The target is the addiction module toxin RelE from Clostridia, and the sequence used here may cover just one domain of it. The binding site is a largely helical surface, rich in lysine, arginine and leucine, together with a neighbouring strand.

Target sequence: MKAEEWTVKFLPEALNDLLKLDRSAQKRILAAVLKLKKDPIGYGKNLGNKLGLNLSKLYKITLLSGYRIVYSVEETEVLVCIIAVGKREKERVYKNAAKRIEEFRKKNHCRTK

The starting design is a minibinder of 69 residues in three helices: SEERRLEQALERFYNMAERLREFRRRGASPAEIRRLRRLIIEYLEQALRNFFGDSGLYEEILREFRRAV

Predicted structure:
Amino acid sequence: MKAEEWTVKFLPEALNDLLKLDRSAQKRILAAVLKLKKDPIGYGKNLGNKLGLNLSKLYKITLLSGYRIVYSVEETEVLVCIIAVGKREKERVYKNAAKRIEEFRKKNHCRTK
Amino acid sequence: SEERRLEQALERFYNMAERLREFRRRGASPAEIRRLRRLIIEYLEQALRNFFGDSGLYEEILREFRRAV
Repeated sequence: MKAEEWTVKFLPEALNDLLKLDRSAQKRILAAVLKLKKDPIGYGKNLGNKLGLNLSKLYKITLLSGYRIVYSVEETEVLVCIIAVGKREKERVYKNAAKRIEEFRKKNHCRTK
Repeated sequence: SEERRLEQALERFYNMAERLREFRRRGASPAEIRRLRRLIIEYLEQALRNFFGDSGLYEEILREFRRAV
């Protein structure tokens, strides 16, 4: 069952990340989400253990303007969960992603609703 | 491409929102403002439905973006 499209959801914090950005960044990031709907593993890169942070189950896609989208891929649910959005500056986006995924691992997995 | 078409649709929305802000600055009547806002939101809803027809995501984006107008 290779569906032509994956379901994409934002963590509430990731949606807030997006809304804080200027219009040009919002436009480009939402366009990149269309790519993730089609092939989130092919378009992304696995983050591994960046900066001593446990990001091994997370992926990123990098935009030309330097923005990153950090997301998880849940293959059994055919679901992409956007964990963090932002520039790489001082590795902020990866640090945010690490915090958010740790909290989710303690409470629950990313929801499909 | 679909990505380009989405970017174009969002650009049109942003341009319409800016025009609405200009109308407000120039003292357009409340009725004119309400009518234009309604049209802009209807445009955004159709565009988002076309690209993000998945329930939930389209609605979340629409809810947050319409606050800009």

All structures and outcomes here come from computation, and none has been measured. Each design makes one replacement in the parent sequence, meaning the best binder sequence so far.

## Design 1: binder position 51

What does F51->R do to binding?

Prediction: Greatly reduced binding. In helix 2, F51 rests against target L34 and makes a backbone hydrogen bond to target K37. Arginine keeps only the L34 contact, and binder E2 loses its hold on target L34 and K38. A positive charge probably suits this lysine-flanked hydrophobic patch poorly.

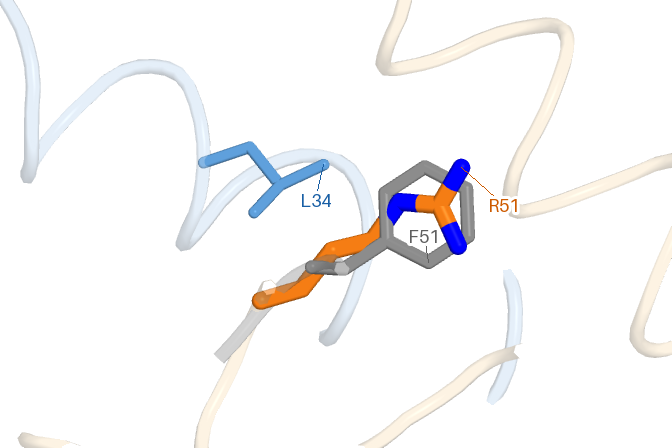
F51->R beside target L34, with the old side chain gray, the new one orange and target residues blue. The close-ups each come from a single predicted structure, whose polar contacts are dashed; the description keeps to bonds found in a majority of the models.

## Design 2: binder position 7

With E7->Q, is binding tightened or loosened?

Prediction: Much loosened, by the look of it. E7, in helix 1, lies against target K27 and A31, and so does glutamine. Losing a negative charge beside a lysine may matter, but the contacts do not explain so large a drop.

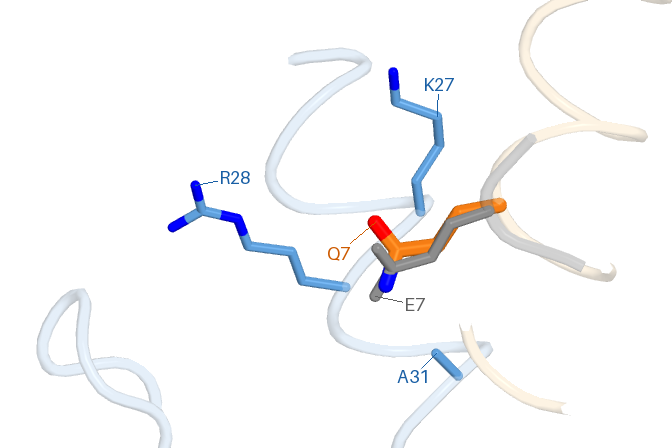
E7->Q with target K27, R28 and A31.

## Design 3: binder position 3

In which direction does E3->W shift affinity?

Prediction: Downward; affinity likely drops steeply. E3, early in helix 1, meets target A31, L34 and K35. With tryptophan, the binder cannot be placed reliably. The bulky ring may fit badly, and it offers no negative charge to complement the lysine.

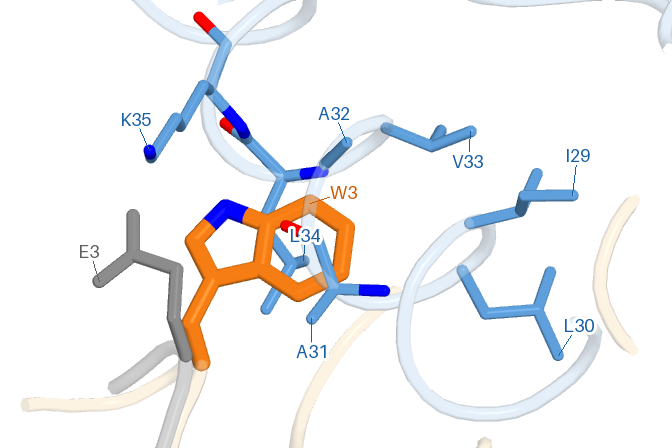
E3->W laid onto the parent's pose, near target A31, L34 and K35.

## Design 4: binder position 57

Does L57->E compromise binding relative to the parent sequence?

Prediction: Yes, it compromises it. L57, in helix 3, covers V8 and F10 on the target's strand. Glutamate leaves both and touches target K9, which apparently does not make up for the lost hydrophobic contact.

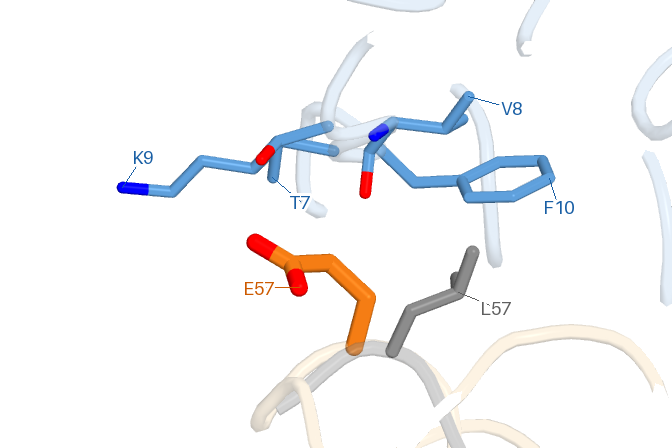
L57->E beside target V8, K9 and F10.

## Design 5: binder position 7

Is the E7->D variant going to bind the target worse?

Prediction: Yes, worse. Aspartate forms a salt bridge with target K27 but no longer reaches A31. Binder L6, F52 and I61 also lose contact with target A31, K37 and L30, respectively. Keeping the charge on a shorter side chain seems insufficient.

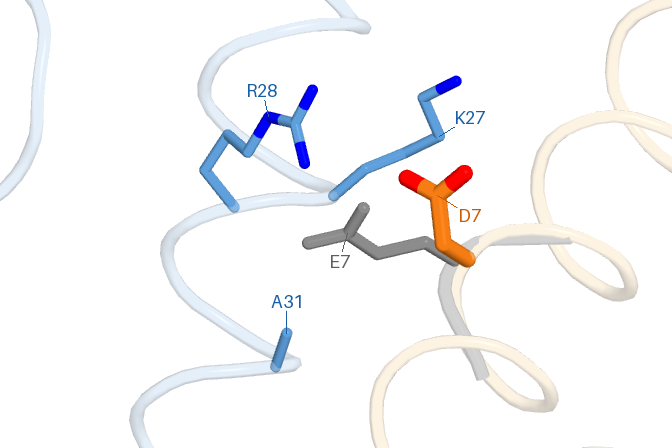
E7->D with target K27, R28 and A31.

## Design 6: binder position 7

Is E7->M harmful or helpful?

Prediction: Neither, apparently. Methionine keeps the contacts with target K27 and A31, although binder L6 loses target A31 and binder F52 loses target K37. A long, flexible, nonpolar side chain can seemingly stand in for glutamate, so charge is not essential here. A tie leaves the parent sequence unchanged.

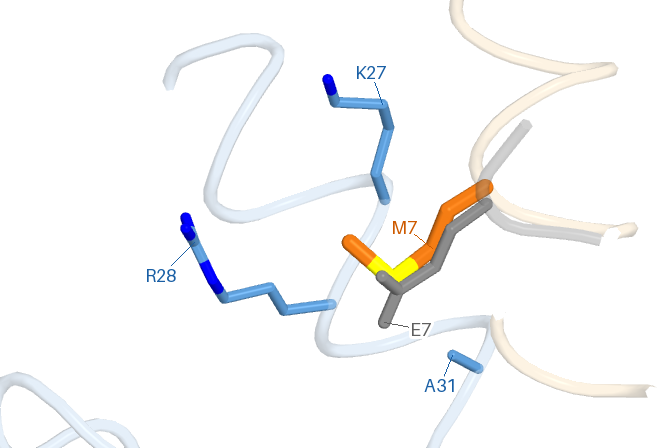
E7->M with target K27, R28 and A31.

## Design 7: binder position 6

What is the consequence of L6->V for binding?

Prediction: Sharply reduced binding. From helix 1, L6 spans target L30, A31 and L34. Valine misses L30, binder E2 loses target L34, and binder Y14 trades its hydrogen bond to target Q26 for one to the backbone of R23. Leucine's extra reach probably helps seat the helix.

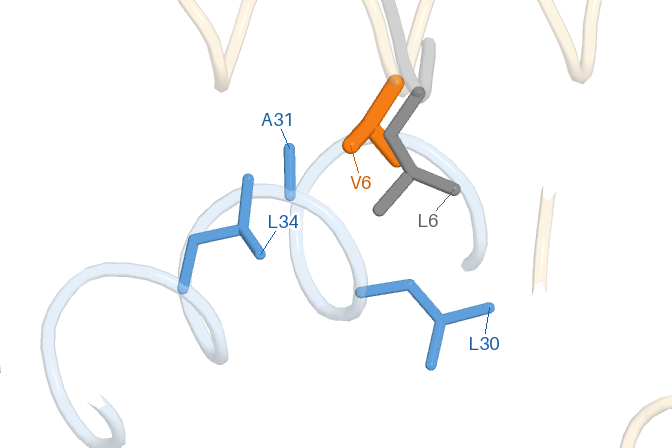
L6->V facing target L30, A31 and L34.

## Design 8: binder position 65

Does F65->M tighten or loosen binding?

Prediction: It loosens it, by the look of it. F65, late in helix 3, sits against target L19. Methionine gives up that contact and only grazes target Q26, suggesting that hydrophobicity without the broad ring is not enough.

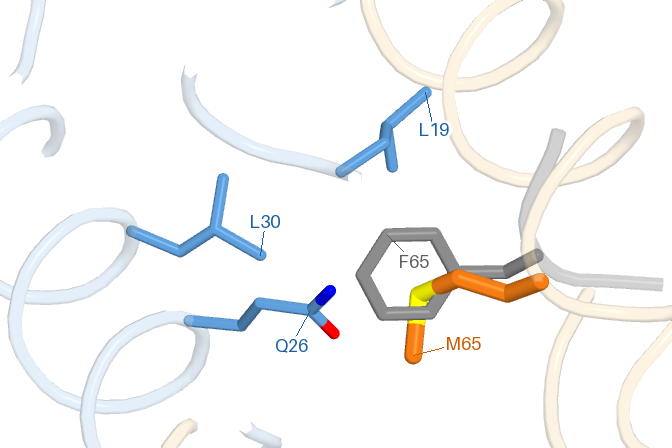
F65->M among target L19, Q26 and L30.

## Design 9: binder position 11

Which way does E11->R move affinity?

Prediction: Downward; affinity likely falls a long way. E11, in helix 1, only brushes target K27, yet with arginine no dependable binding arrangement emerges. Replacing an acid with a base beside that lysine plausibly turns attraction into repulsion.

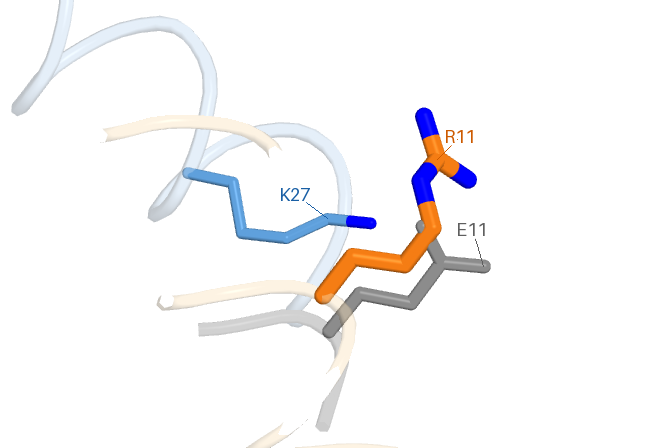
E11->R near target K27.

## Design 10: binder position 65

Does F65->H weaken the parent's binding?

Prediction: Yes, severely. Like methionine, histidine loses target L19 and scarcely reaches Q26. Binder E60 gains a contact with target L15, but binder Y14 loses its hydrogen bond to target Q26. A smaller, polar ring appears a poor substitute beside a leucine.

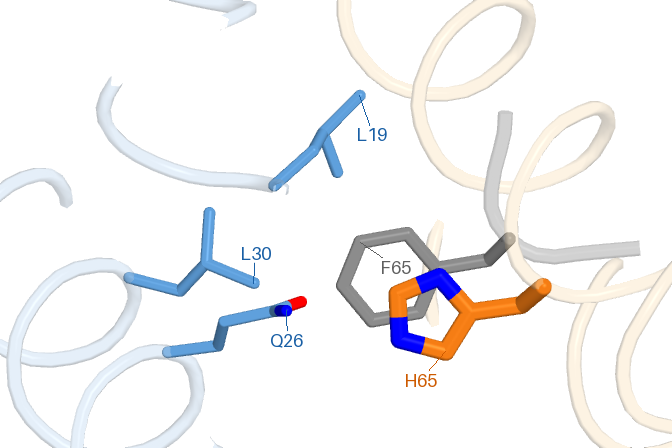
F65->H among target L19, Q26 and L30.

## Design 11: binder position 14

Will the Y14->N variant bind less well?

Prediction: Yes, far less well. Y14, in helix 1, lies along target R23 and K27 and hydrogen bonds to Q26. With asparagine, the binder's position becomes uncertain. Asparagine can form hydrogen bonds, but probably lacks the reach and flat surface to do both jobs.

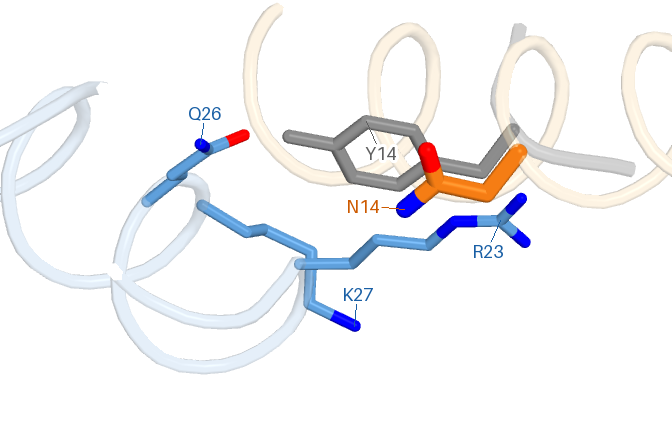
Y14->N laid onto the parent's pose, with target R23, Q26 and K27.

## Design 12: binder position 52

Does F52->N help or harm binding?

Prediction: It apparently does great harm. F52, in helix 2, nestles against target L30, L34 and K37. Asparagine yields no trustworthy model of the complex, presumably because a small polar group cannot cover those leucines.

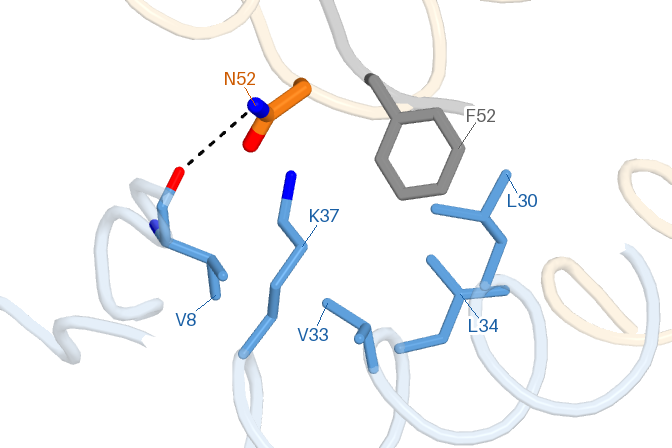
F52->N near target L30, L34 and K37.

## Design 13: binder position 11

How does E11->W affect binding?

Prediction: Greatly reduced binding. Tryptophan, like arginine, leaves the binder without a reliable placement. Repulsion cannot explain a neutral residue's effect. Both replacements are larger and remove the acid near target K27, so either change could be responsible.

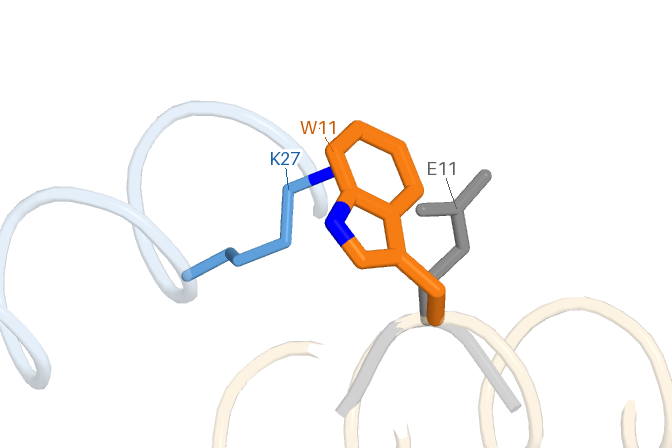
E11->W laid onto the parent's pose, near target K27.

## Design 14: binder position 3

With E3->I, is binding tighter or looser?

Prediction: Much looser, by the look of it. Glutamate's contacts with target A31, L34 and K35 give way to an uncertain binding arrangement. Isoleucine is far smaller than tryptophan, which suggests that losing the polar, charged group matters more than bulk.

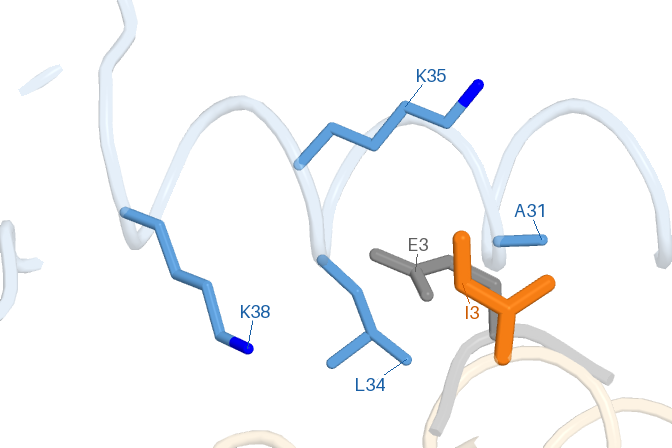
E3->I near target A31, L34, K35 and K38.

## Design 15: binder position 7

In which direction does E7->Y shift affinity?

Prediction: Downward; affinity likely drops substantially. Tyrosine touches target K27 but not A31, and binder L6 loses target A31 too. A rigid ring may fit less well than glutamate or methionine, although glutamine's result shows that shape is not the whole explanation.

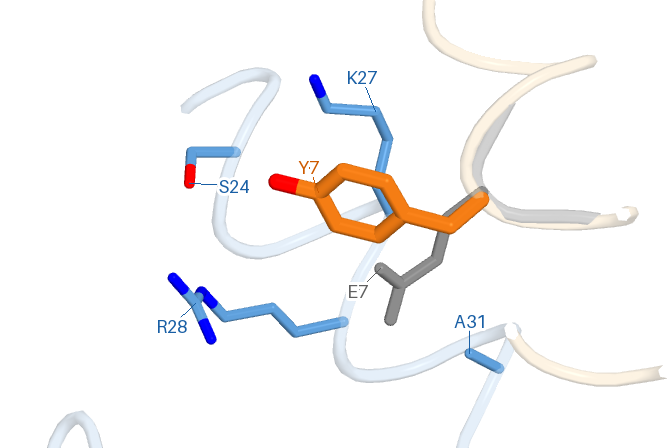
E7->Y with target S24, K27, R28 and A31.

## Design 16: binder position 57

Does L57->R compromise binding relative to the parent sequence?

Prediction: Yes, badly. Where leucine covers target V8 and F10, arginine gives no convincing placement of the binder. Both charges fare poorly here, pointing to a need for hydrophobic contact. Nearby target K9 may make the positive one especially costly.

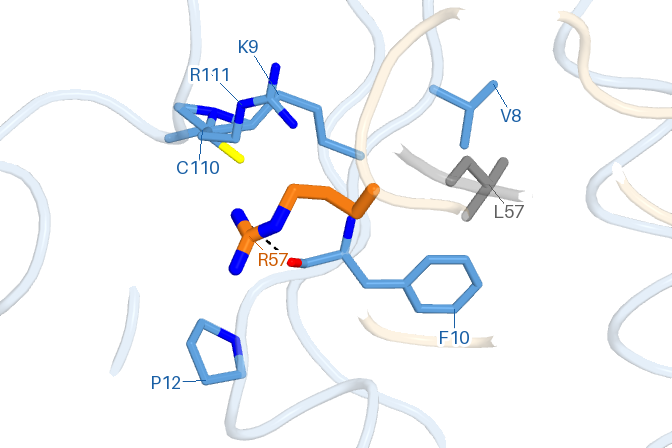
L57->R near target V8, K9 and F10.

## Design 17: binder position 60

Is the E60->D variant going to bind the target worse?

Prediction: No, better. Position 60, in helix 3, only skims target L15 with either residue. Aspartate keeps the charge and is one carbon shorter, but the contacts do not account for the gain. E60->D is carried into the parent sequence.

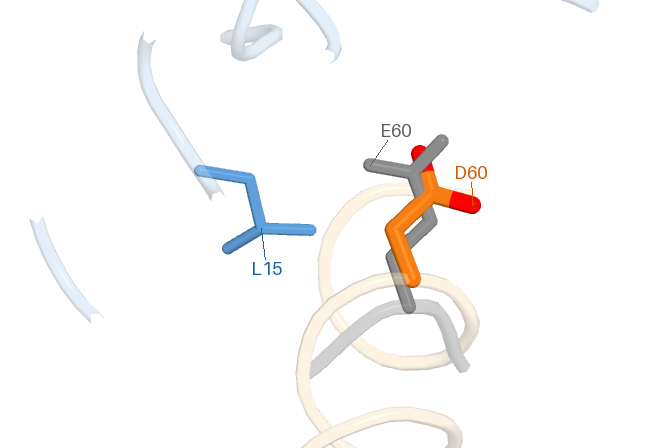
E60->D beside target L15.

## Design 18: binder position 56

Is G56->Q harmful or helpful?

Prediction: Helpful, apparently, compared with the parent carrying D60. Both residues make only glancing contact with target K9. Elsewhere, binder E7 gains target R28 and binder F65 gains target L30, while binder L57 loses target V8. Glutamine favors helices more than glycine does, so it may steady helix 3 and adjust how the binder sits. This replacement is also kept.

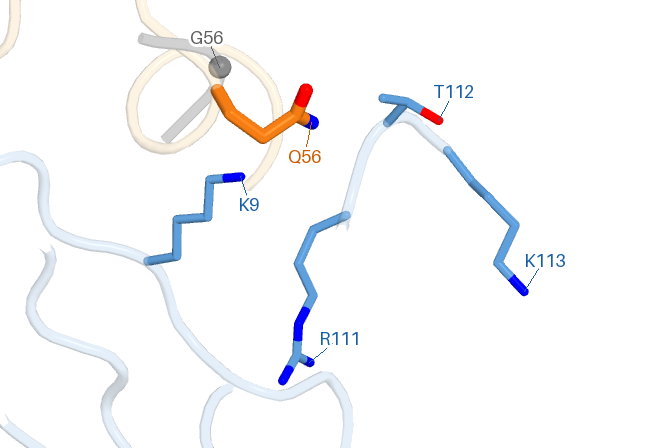
G56->Q with target K9, R111, T112 and K113.

## What the target wants

The best design overall combines E60->D and G56->Q. It is predicted to bind far better than the starting design, and its interface is modelled with confidence.

Final sequence: SEERRLEQALERFYNMAERLREFRRRGASPAEIRRLRRLIIEYLEQALRNFFGDSQLYEDILREFRRAV

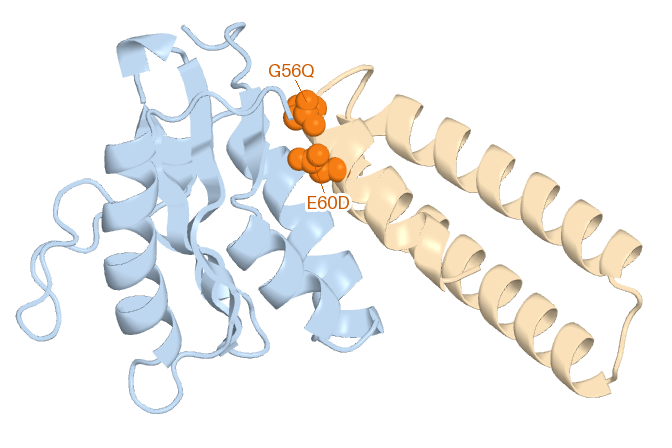
The final complex, with the target pale blue, the binder pale orange and the side chains that differ from the start as orange spheres.

The predictions favor a hydrophobic centre with side chains large enough to reach the target. In the final model, binder L6, F51 and F52 gather on target L34, binder L6 and F65 reach target L30, binder F65 covers target L19, and binder L57 meets target F10. Binder L10 and I61 also contact target L30, but are untested.

Around that centre, they favor keeping glutamate at binder positions 3 and 11, the latter forming a salt bridge with target K27 in the final model. Position 7 accepts glutamate or methionine, but not glutamine, aspartate or tyrosine. Position 14 prefers tyrosine to asparagine, with its ring against target R23 and a hydrogen bond to Q26. The untested binder residues E2 and E18 pair with target K38 and R23.

The predicted gains come from the interface's edge in helix 3, with glutamine at 56 and aspartate at 60. The predictions argue against shrinking the hydrophobic anchors or making them polar or charged, against hydrophobic replacements at 3 and 11, and against arginine at 11, 51 or 57, each close to a target lysine.